# A minibinder at the substrate cleft of shikimate kinase

Shikimate kinase is a bacterial enzyme that phosphorylates shikimate on the route to the aromatic amino acids. The site in this study comprised several helices and the loops between them, where hydrophobic side chains lay among charged ones, many of them arginines. Every structure and binding effect described here was predicted by computation, not measured.

Target sequence: MSKIILVGMMGSGKSTVGKLLAEYLDLPFEDTDVMLQRRLGRSIPQIFQMYGEDAFRQHENSVLQCIDDSDGILATGGGIVVRDDNWDEFKRIGMTVWLDVNDTVLKDRLDKSLKRRPLLEYEDWEIRLDNLLNARRPLYAKADFRVEVTEDGFDNVVRQIVEKLAP

The starting design was a helical minibinder of 86 residues: EDEREARREEFFQDLQFVKDFMEAVLRQGQFDKVEVGVEIFLKIVEKYEGLLDGIDDDTQELLREALRLIREIDRKLRRRERRRRR

Predicted starting complex, target first:
């Protein structure tokens, strides 16, 4: 088996599902954003401030080039799907699984993370999130498999992935 | 405890960075960069999700300001796009 590469919108559960999947399959787990920060010795905001978006995307691709096809789970940043040459790397190292979260589930997760704060304006948040999601859905759809993230939880997502991997 | 407090300081500093980024986007009229700012903001929230239960008033204010800036920039971007269609 090669790498299992998780793609999807930020907040779709890629890291959580990836860690659960890695534990279930007894495989190593890695995250491209963690690898990028470790490689550059900087936080993600610092990398954008110092180098800009284009360089950030180039470093993302460079991280993928260093990953081999040995067994493992790879969680990826939500914007990694934008560059075509990253899809060439995905094909080399493994198979891609799109964690497809609908707007309601994602918004509810992020609202809970931001702590029921009455001063936050949820309507504007929803509009921004919808715009980002709509722009990237055709790119995520290029993945080898699609798994829907529902209110049934991350254990159900892991089970669906394992079923799709069954020989 | 000391490790958790250090991570709270990192969270505050990361939020300050995204707020400053969004302020620059607004000031310079580079509204198409709002998507980059949203991506950075969401990555920060995801990274520090376990700390959100106990954030102080100053950190809550930074979160509120970042969201306000995103709203304002998005409105200006949409207004610019509508004018281009005419």
């Amino acid at each position: 088996m090669s790498k299992i590469i998780l793609v999807g919108m930020m907040g779709s559960g890629k890291s959580t599902v990836g860690k659960l999947l890695a534990e279930y399959l007894d495989l190593p787990f890695e995250d491209t954003d963690v690898m990028l920060q470790r490689r550059l010795g900087r936080s993600i905001p610092q990398i954008f401030q110092m180098y800009g978006e284009d360089a950030f995307r180039q470093h993302e691709n460079s991280v993928l080039q260093c990953i081999d096809d040995s067994d493992g789970i790879l969680a990826t940043g939500g914007g990694i799907v934008v560059r075509d040459d990253n899809w060439d790397e995905f094909k080399r190292i493994g198979m891609t699984v799109w964690l497809d979260v609908n707007d309601t589930v994602l918004k509810d997760r992020l609202d809970k993370s931001l702590k029921r704060r009455p001063l936050l304006e949820y309507e504007d948040w929803e509009i921004r999130l919808d715009n980002l999601l709509n722009a990237r859905r055709p790119l995520y759809a290029k993945a080898d498999f699609r798994v829907e993230v529902t209110e049934d939880g991350f254990d159900n997502v892991v089970r669906q992935i394992v079923e799709k991997l069954a020989p | 405890e000391d490790e958790r407090e250090a991570r709270r300081e990192e969270f505050f500093q990361d939020l300050q960075f995204v707020k400053d980024f969004m302020e620059a986007v607004l000031r310079q009229g580079q509204f198409d960069k709002v998507e980059v700012g949203v991506e950075i903001f969401l990555k920060i929230v995801e990274k520090y999700e376990g700390l959100l239960d106990g954030i102080d008033d100053d950190t809550q204010e930074l979160l509120r300001e970042a969201l306000r800036l995103i709203r304002e920039i998005d409105r200006k971007l949409r207004r610019r796009e509508r004018r281009r269609r005419r």

## The flanks and rim of the site

The first trial combined F21Y and D74N in the binder, and the predicted binding call was a large gain. The starting design could not be placed reliably on the target, but now Y21 in helix 1 rested against target Q49, while N74 in helix 3 packed and hydrogen-bonded with target D124 and R128. Exchanging a carboxylate for a neutral amide may have relieved repulsion from D124, although the two changes were not tested apart. Both were carried forward in the running best.

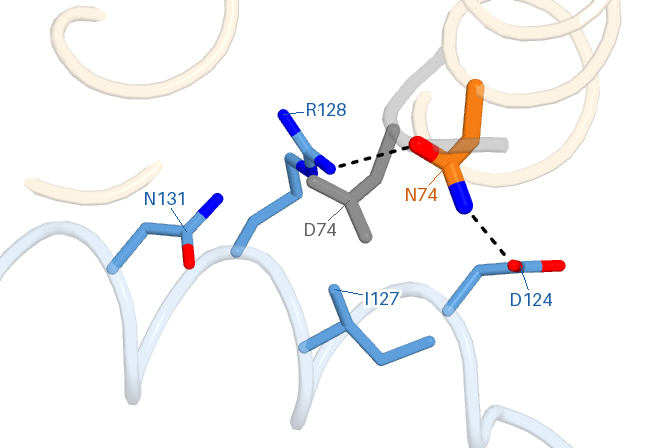
Binder change D74N, with the old side chain in gray, the new one in orange, and target D124, I127, R128 and N131 in blue. Throughout, dashed lines are the polar contacts of just the one model drawn; the text goes by what most predictions agree on, which may be fewer bonds.

Adding V38I and Q60L to the binder was expected to make binding weaker. In helix 2, V38 had touched target R128 and L129, whereas the longer isoleucine kept only R128. Binder Q60 had lacked a steady partner, and leucine there only grazed target L119. Other contacts shifted, including the loss of a hydrogen bond from binder E35 to target N131, suggesting altered seating. Neither change was kept.

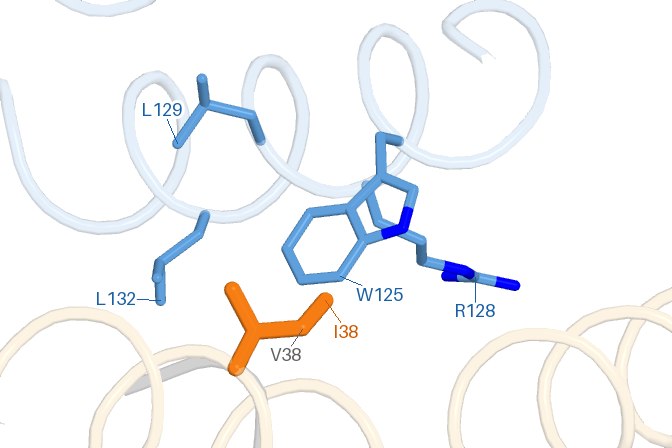
Binder change V38I beside target W125, R128, L129 and L132.

K47E left the binder's modelled hold on the target far looser than that of the running best. The lysine had only brushed target Q37 and S43, and the glutamate found no lasting partner. Elsewhere, binder V38 parted from target L129 and binder F41 from target L114. The sparse local contacts did not explain so large an effect, and the lysine stayed.

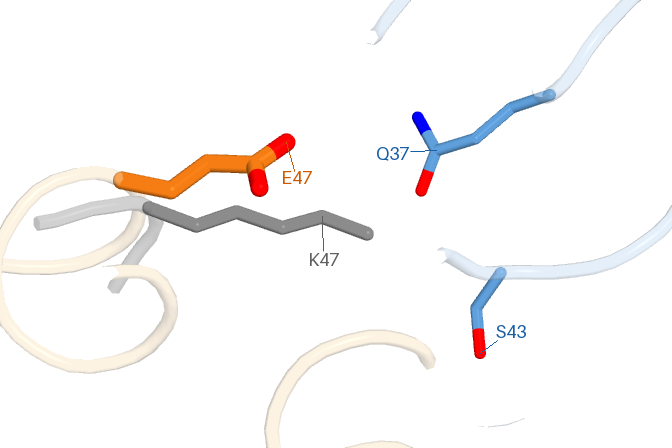
Binder change K47E near target Q37 and S43.

## The cleft and its neighbouring helix

For E39Y with N74D, the computed binding verdict was much worsened. Binder E39 had lain against target M10 and formed salt bridges with target R57 and R136, which a neutral tyrosine could not replace. N74D meanwhile returned a negative charge to the vicinity of target D124. The variant had no dependable placement, and either change could have been responsible. Both were discarded.

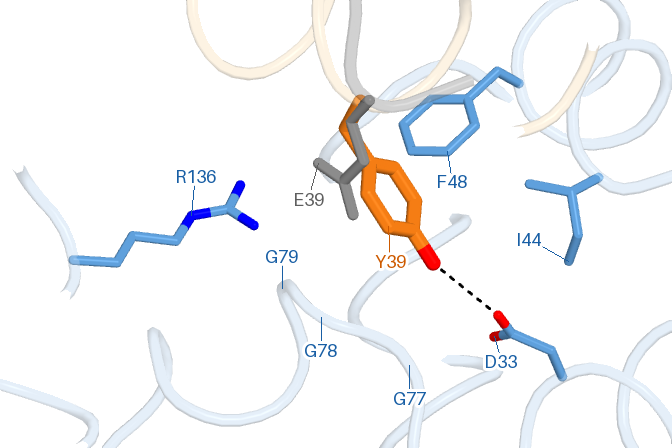
Binder change E39Y among target D33, I44, F48, G77 to G79 and R136.

L67F and R71V were predicted to render the binder far less potent at binding than the running best. Phenylalanine kept the leucine's partners, target Y122 and W125. Binder R71, however, had hydrogen-bonded to the backbone of target E121 and leaned on target D124, while valine touched only Y122. Losing a long, positive side chain beside these acidic residues was a plausible cause, though the added bulk at position 67 could not be excluded. The pair was dropped.

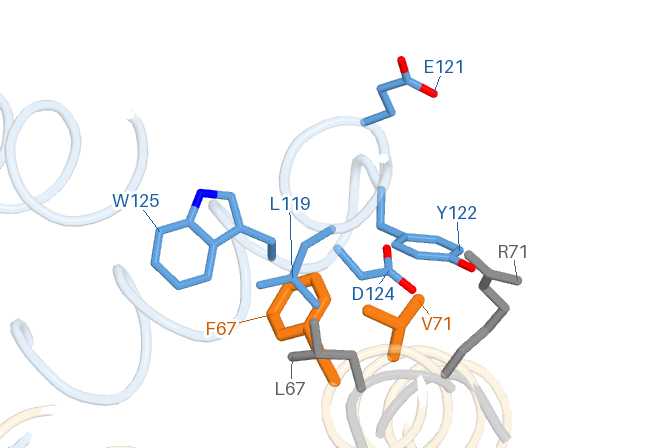
Binder changes L67F and R71V with target L119, E121, Y122, D124 and W125.

Next, L42M was examined alone, and predicted binding was greatly diminished. Binder L42 had nestled among target M10, L110 and W125, but with methionine no reliable bound arrangement emerged. Since both side chains are hydrophobic, the patch seemed to need the particular branched shape of leucine, which was retained.

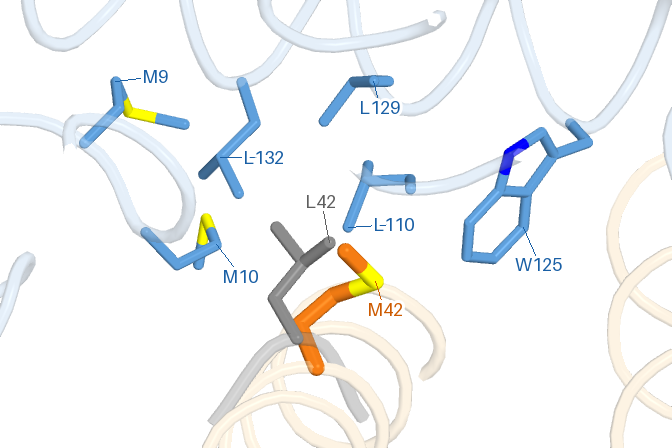
Binder change L42M amid target M9, M10, L110, W125, L129 and L132.

The predicted binding call for L42V with K43H was a loss. Valine still met target M10 and L110 but no longer reached W125, again suggesting that leucine fitted this patch better. Binder K43 had formed a salt bridge with target D33 and touched target I44; histidine gave up the bridge and lay against target I44 and P45. The two effects could not be separated, and neither change was kept.

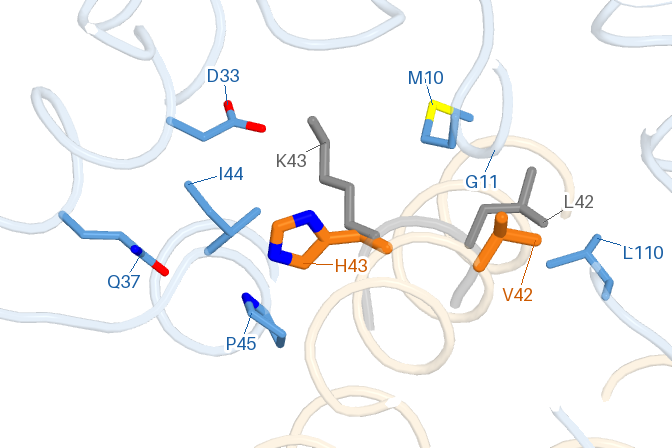
Binder changes K43H and L42V with target M10, G11, D33, Q37, I44, P45 and L110.

Introducing N74K alone was expected to make binding far weaker. The asparagine had hydrogen-bonded with both target D124 and R128, whereas the lysine variant could not be positioned with confidence. A small amide can both donate and accept hydrogen bonds, which probably suited this oppositely charged pair better than a long, positive side chain did. N74 remained.

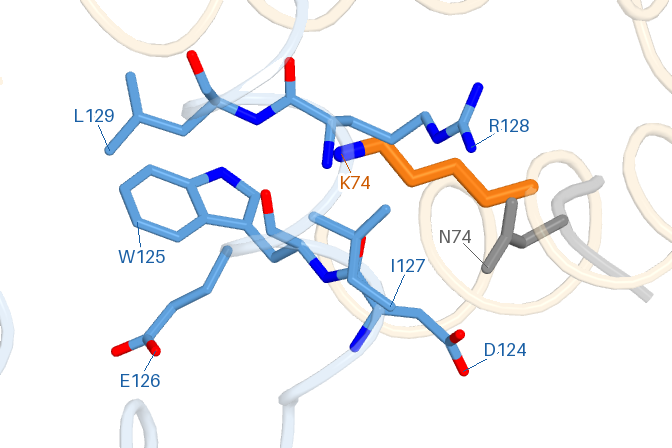
Binder change N74K, laid onto the earlier design's pose, with target residues D124 through L129.

## Along the central helix and beside it

E10Q with I40V left the predicted hold on the target looser than that of the running best. Binder position 10 made no steady contact in either form. At position 40, valine kept the isoleucine's partners, target P45 and F48, while binder V38 lost target L129 and binder E49 gained a hydrogen bond to target S113. The smaller valine may have covered its hydrophobic patch less fully, but the contacts did not settle the cause. Both changes were set aside.

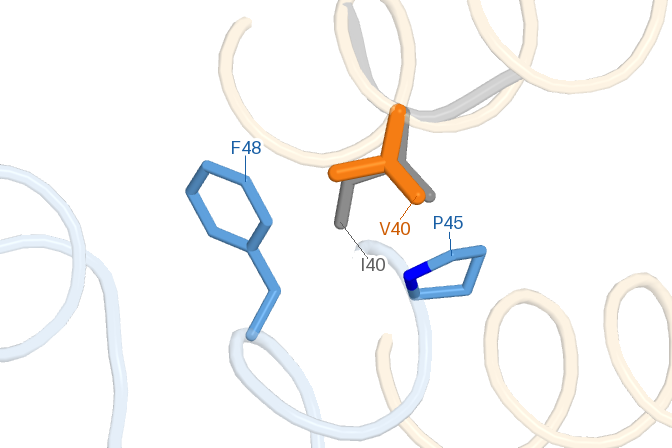
Binder change I40V against target P45 and F48.

For E49V with N74W, the modelled binding verdict was sharply worsened. Binder E49 had only skimmed target S113, whereas N74 had engaged target D124 and R128, and the variant had no trustworthy placement. Putting a bulky indole in place of the amide seemed the likelier cause, although this trial did not isolate it. The running best stood.

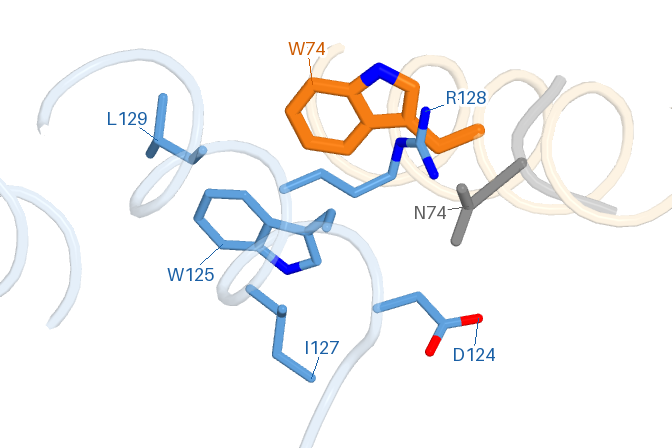
Binder change N74W beside target D124, W125, I127, R128 and L129.

K43W was predicted to render the binder more potent at binding than the running best. The lysine's salt bridge with target D33 disappeared, but tryptophan kept the contact with target I44 and spread across target M10, Q37 and P45. Binder E46 also gained a hydrogen bond to the backbone of target G11. The broad ring apparently buried enough surface to outweigh the lost charge pair, as the smaller histidine may not have done. K43W joined the running best.

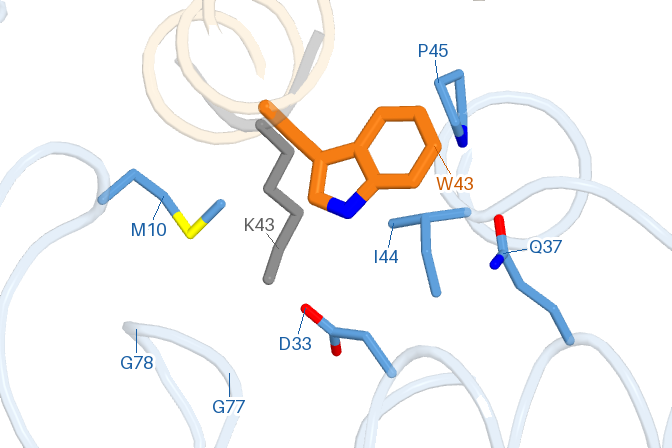
Binder change K43W among target M10, D33, Q37, I44, P45, G77 and G78.

E49Q and N74W were then examined together, and computed binding was strongly diminished. The binder's new glutamine hydrogen-bonded to target R109, where the glutamate had merely grazed target S113. Tryptophan lay against target W125, R128 and L129 but forfeited the asparagine's hydrogen bonds to D124 and R128. Binder R78 also came close to the like-charged R128, and helix 1 lost contacts with target S43 and Q49. Added packing seemed a poor substitute for the polar bonds at position 74, and the pair was rejected.

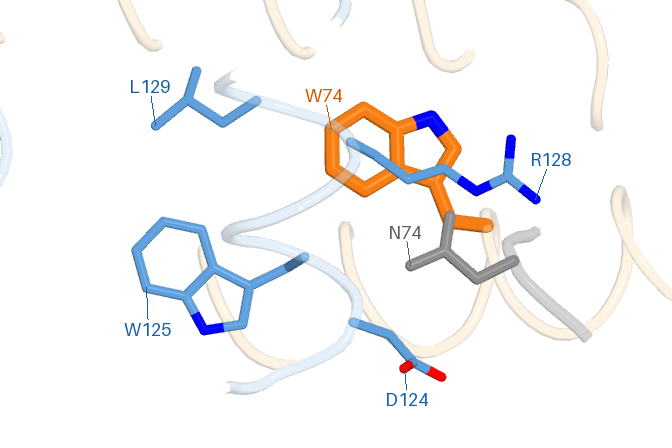
Binder change N74W with target D124, W125, R128 and L129.

The predicted binding call for V38F with E46F was a gain. At position 38, phenylalanine kept target W125, R128 and L129 but lost L132. At position 46, a hydrogen bond to the backbone of target G11 gave way to packing against target M10, G11, L106, R109 and L110, and binder E49 gained a salt bridge with R109. Filling this largely hydrophobic recess offered a reasonable explanation, though neither phenylalanine was tested alone. Both entered the running best.

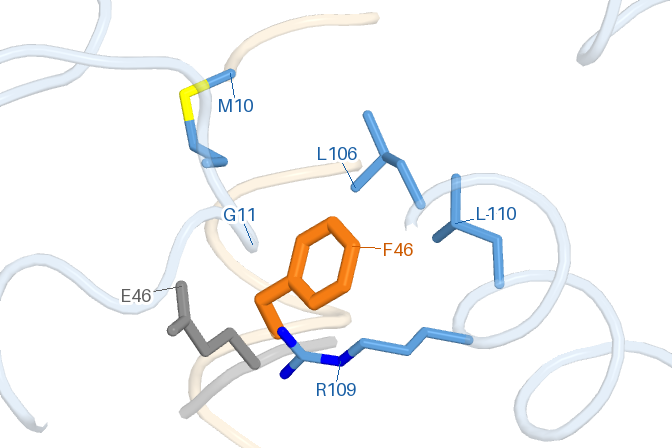
Binder change E46F among target M10, G11, L106, R109 and L110.

## The edges near target R128 and E53

Adding E35D and L77Y was expected to leave binding about the same. The shorter aspartate preserved the glutamate's salt bridge with target R128, suggesting that charge mattered more than reach. Binder position 77 had no steady partner as either leucine or tyrosine, and binder V34 lost its contact with R128. The changes were not adopted.

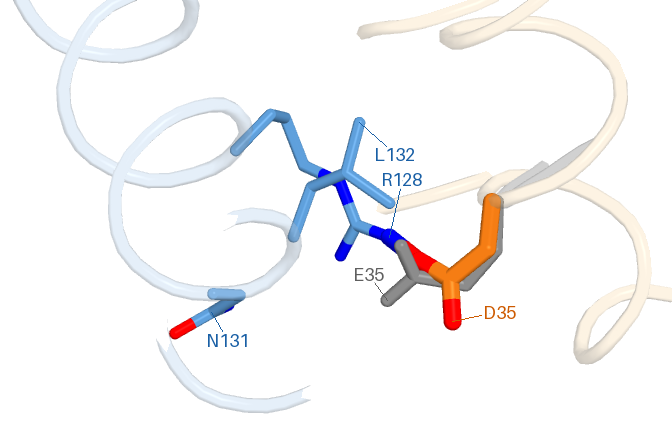
Binder change E35D near target R128, N131 and L132.

K33R with V36A left the modelled hold on the target much as it was. Neither lysine nor arginine at binder position 33 engaged the target steadily, and alanine still touched the valine's partners, target F48 and E53. Binder E39 came near the like-charged E53 without evident net cost. This edge appeared to tolerate a smaller side chain, and the running best was unchanged.

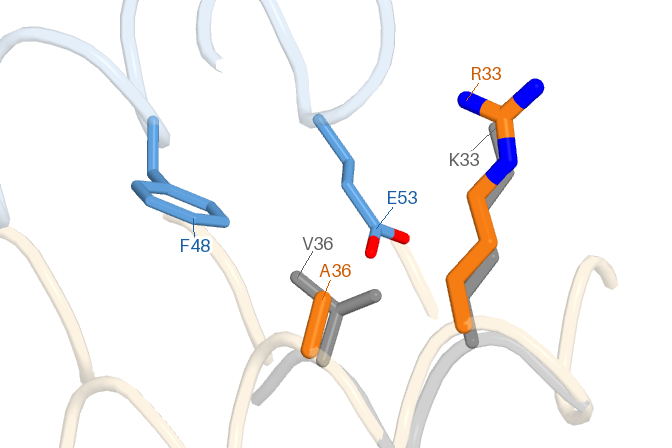
Binder changes V36A and K33R with target F48 and E53.

## The interface as a whole

The best design overall carried F21Y, V38F, K43W, E46F and D74N, and was predicted to bind far better than the starting design, with a confidently modelled interface.

Its sequence was: EDEREARREEFFQDLQFVKDYMEAVLRQGQFDKVEVGFEIFLWIVFKYEGLLDGIDDDTQELLREALRLIREINRKLRRRERRRRR

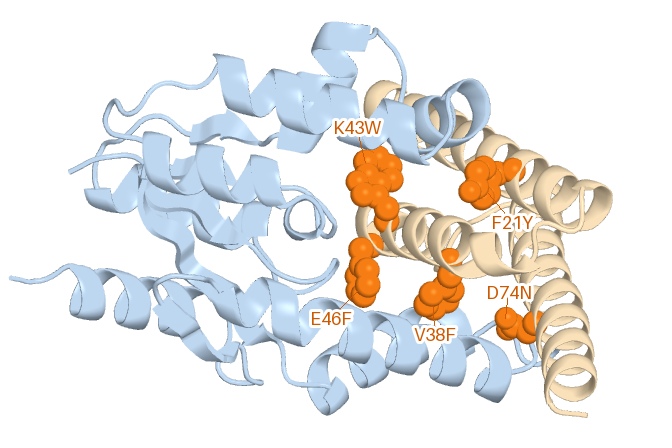
The whole final complex, with the target in pale blue, the binder in pale orange, and side chains that differ from the start as orange spheres.

The predictions favored a binder whose central helix laid well-fitted hydrophobic side chains along the cleft. Binder L42 met target M10 and L110, and I40 covered target P45 and F48. Aromatic rings suited the positions around them: F38 against target W125 and L129, F46 in the recess by target L106, and W43 over target I44 and P45, with a hydrogen bond to target D33 in the final model.

Around that core, the predictions favored matched polar groups. Acidic binder residues faced the target's arginines, E39 pairing with R57 and R136, E35 with R128, and E49 with R109. On one flank, binder Y21 rested on target F48 and Q49. On the other, binder R71 paired with target E121, and the small, neutral N74 hydrogen-bonded to target R128.

The clearest things to avoid in the binder, each tested alone, were methionine at 42, glutamate at 47 and lysine at 74. Paired changes also argued, less directly, against aspartate or tryptophan at 74, valine at 40 or 42, and removing the charges at 39 and 71. Overall, the predictions favored broad rings where the target offered hydrophobic room, leucine's shape at position 42, and a compact amide beside the target's opposing charges.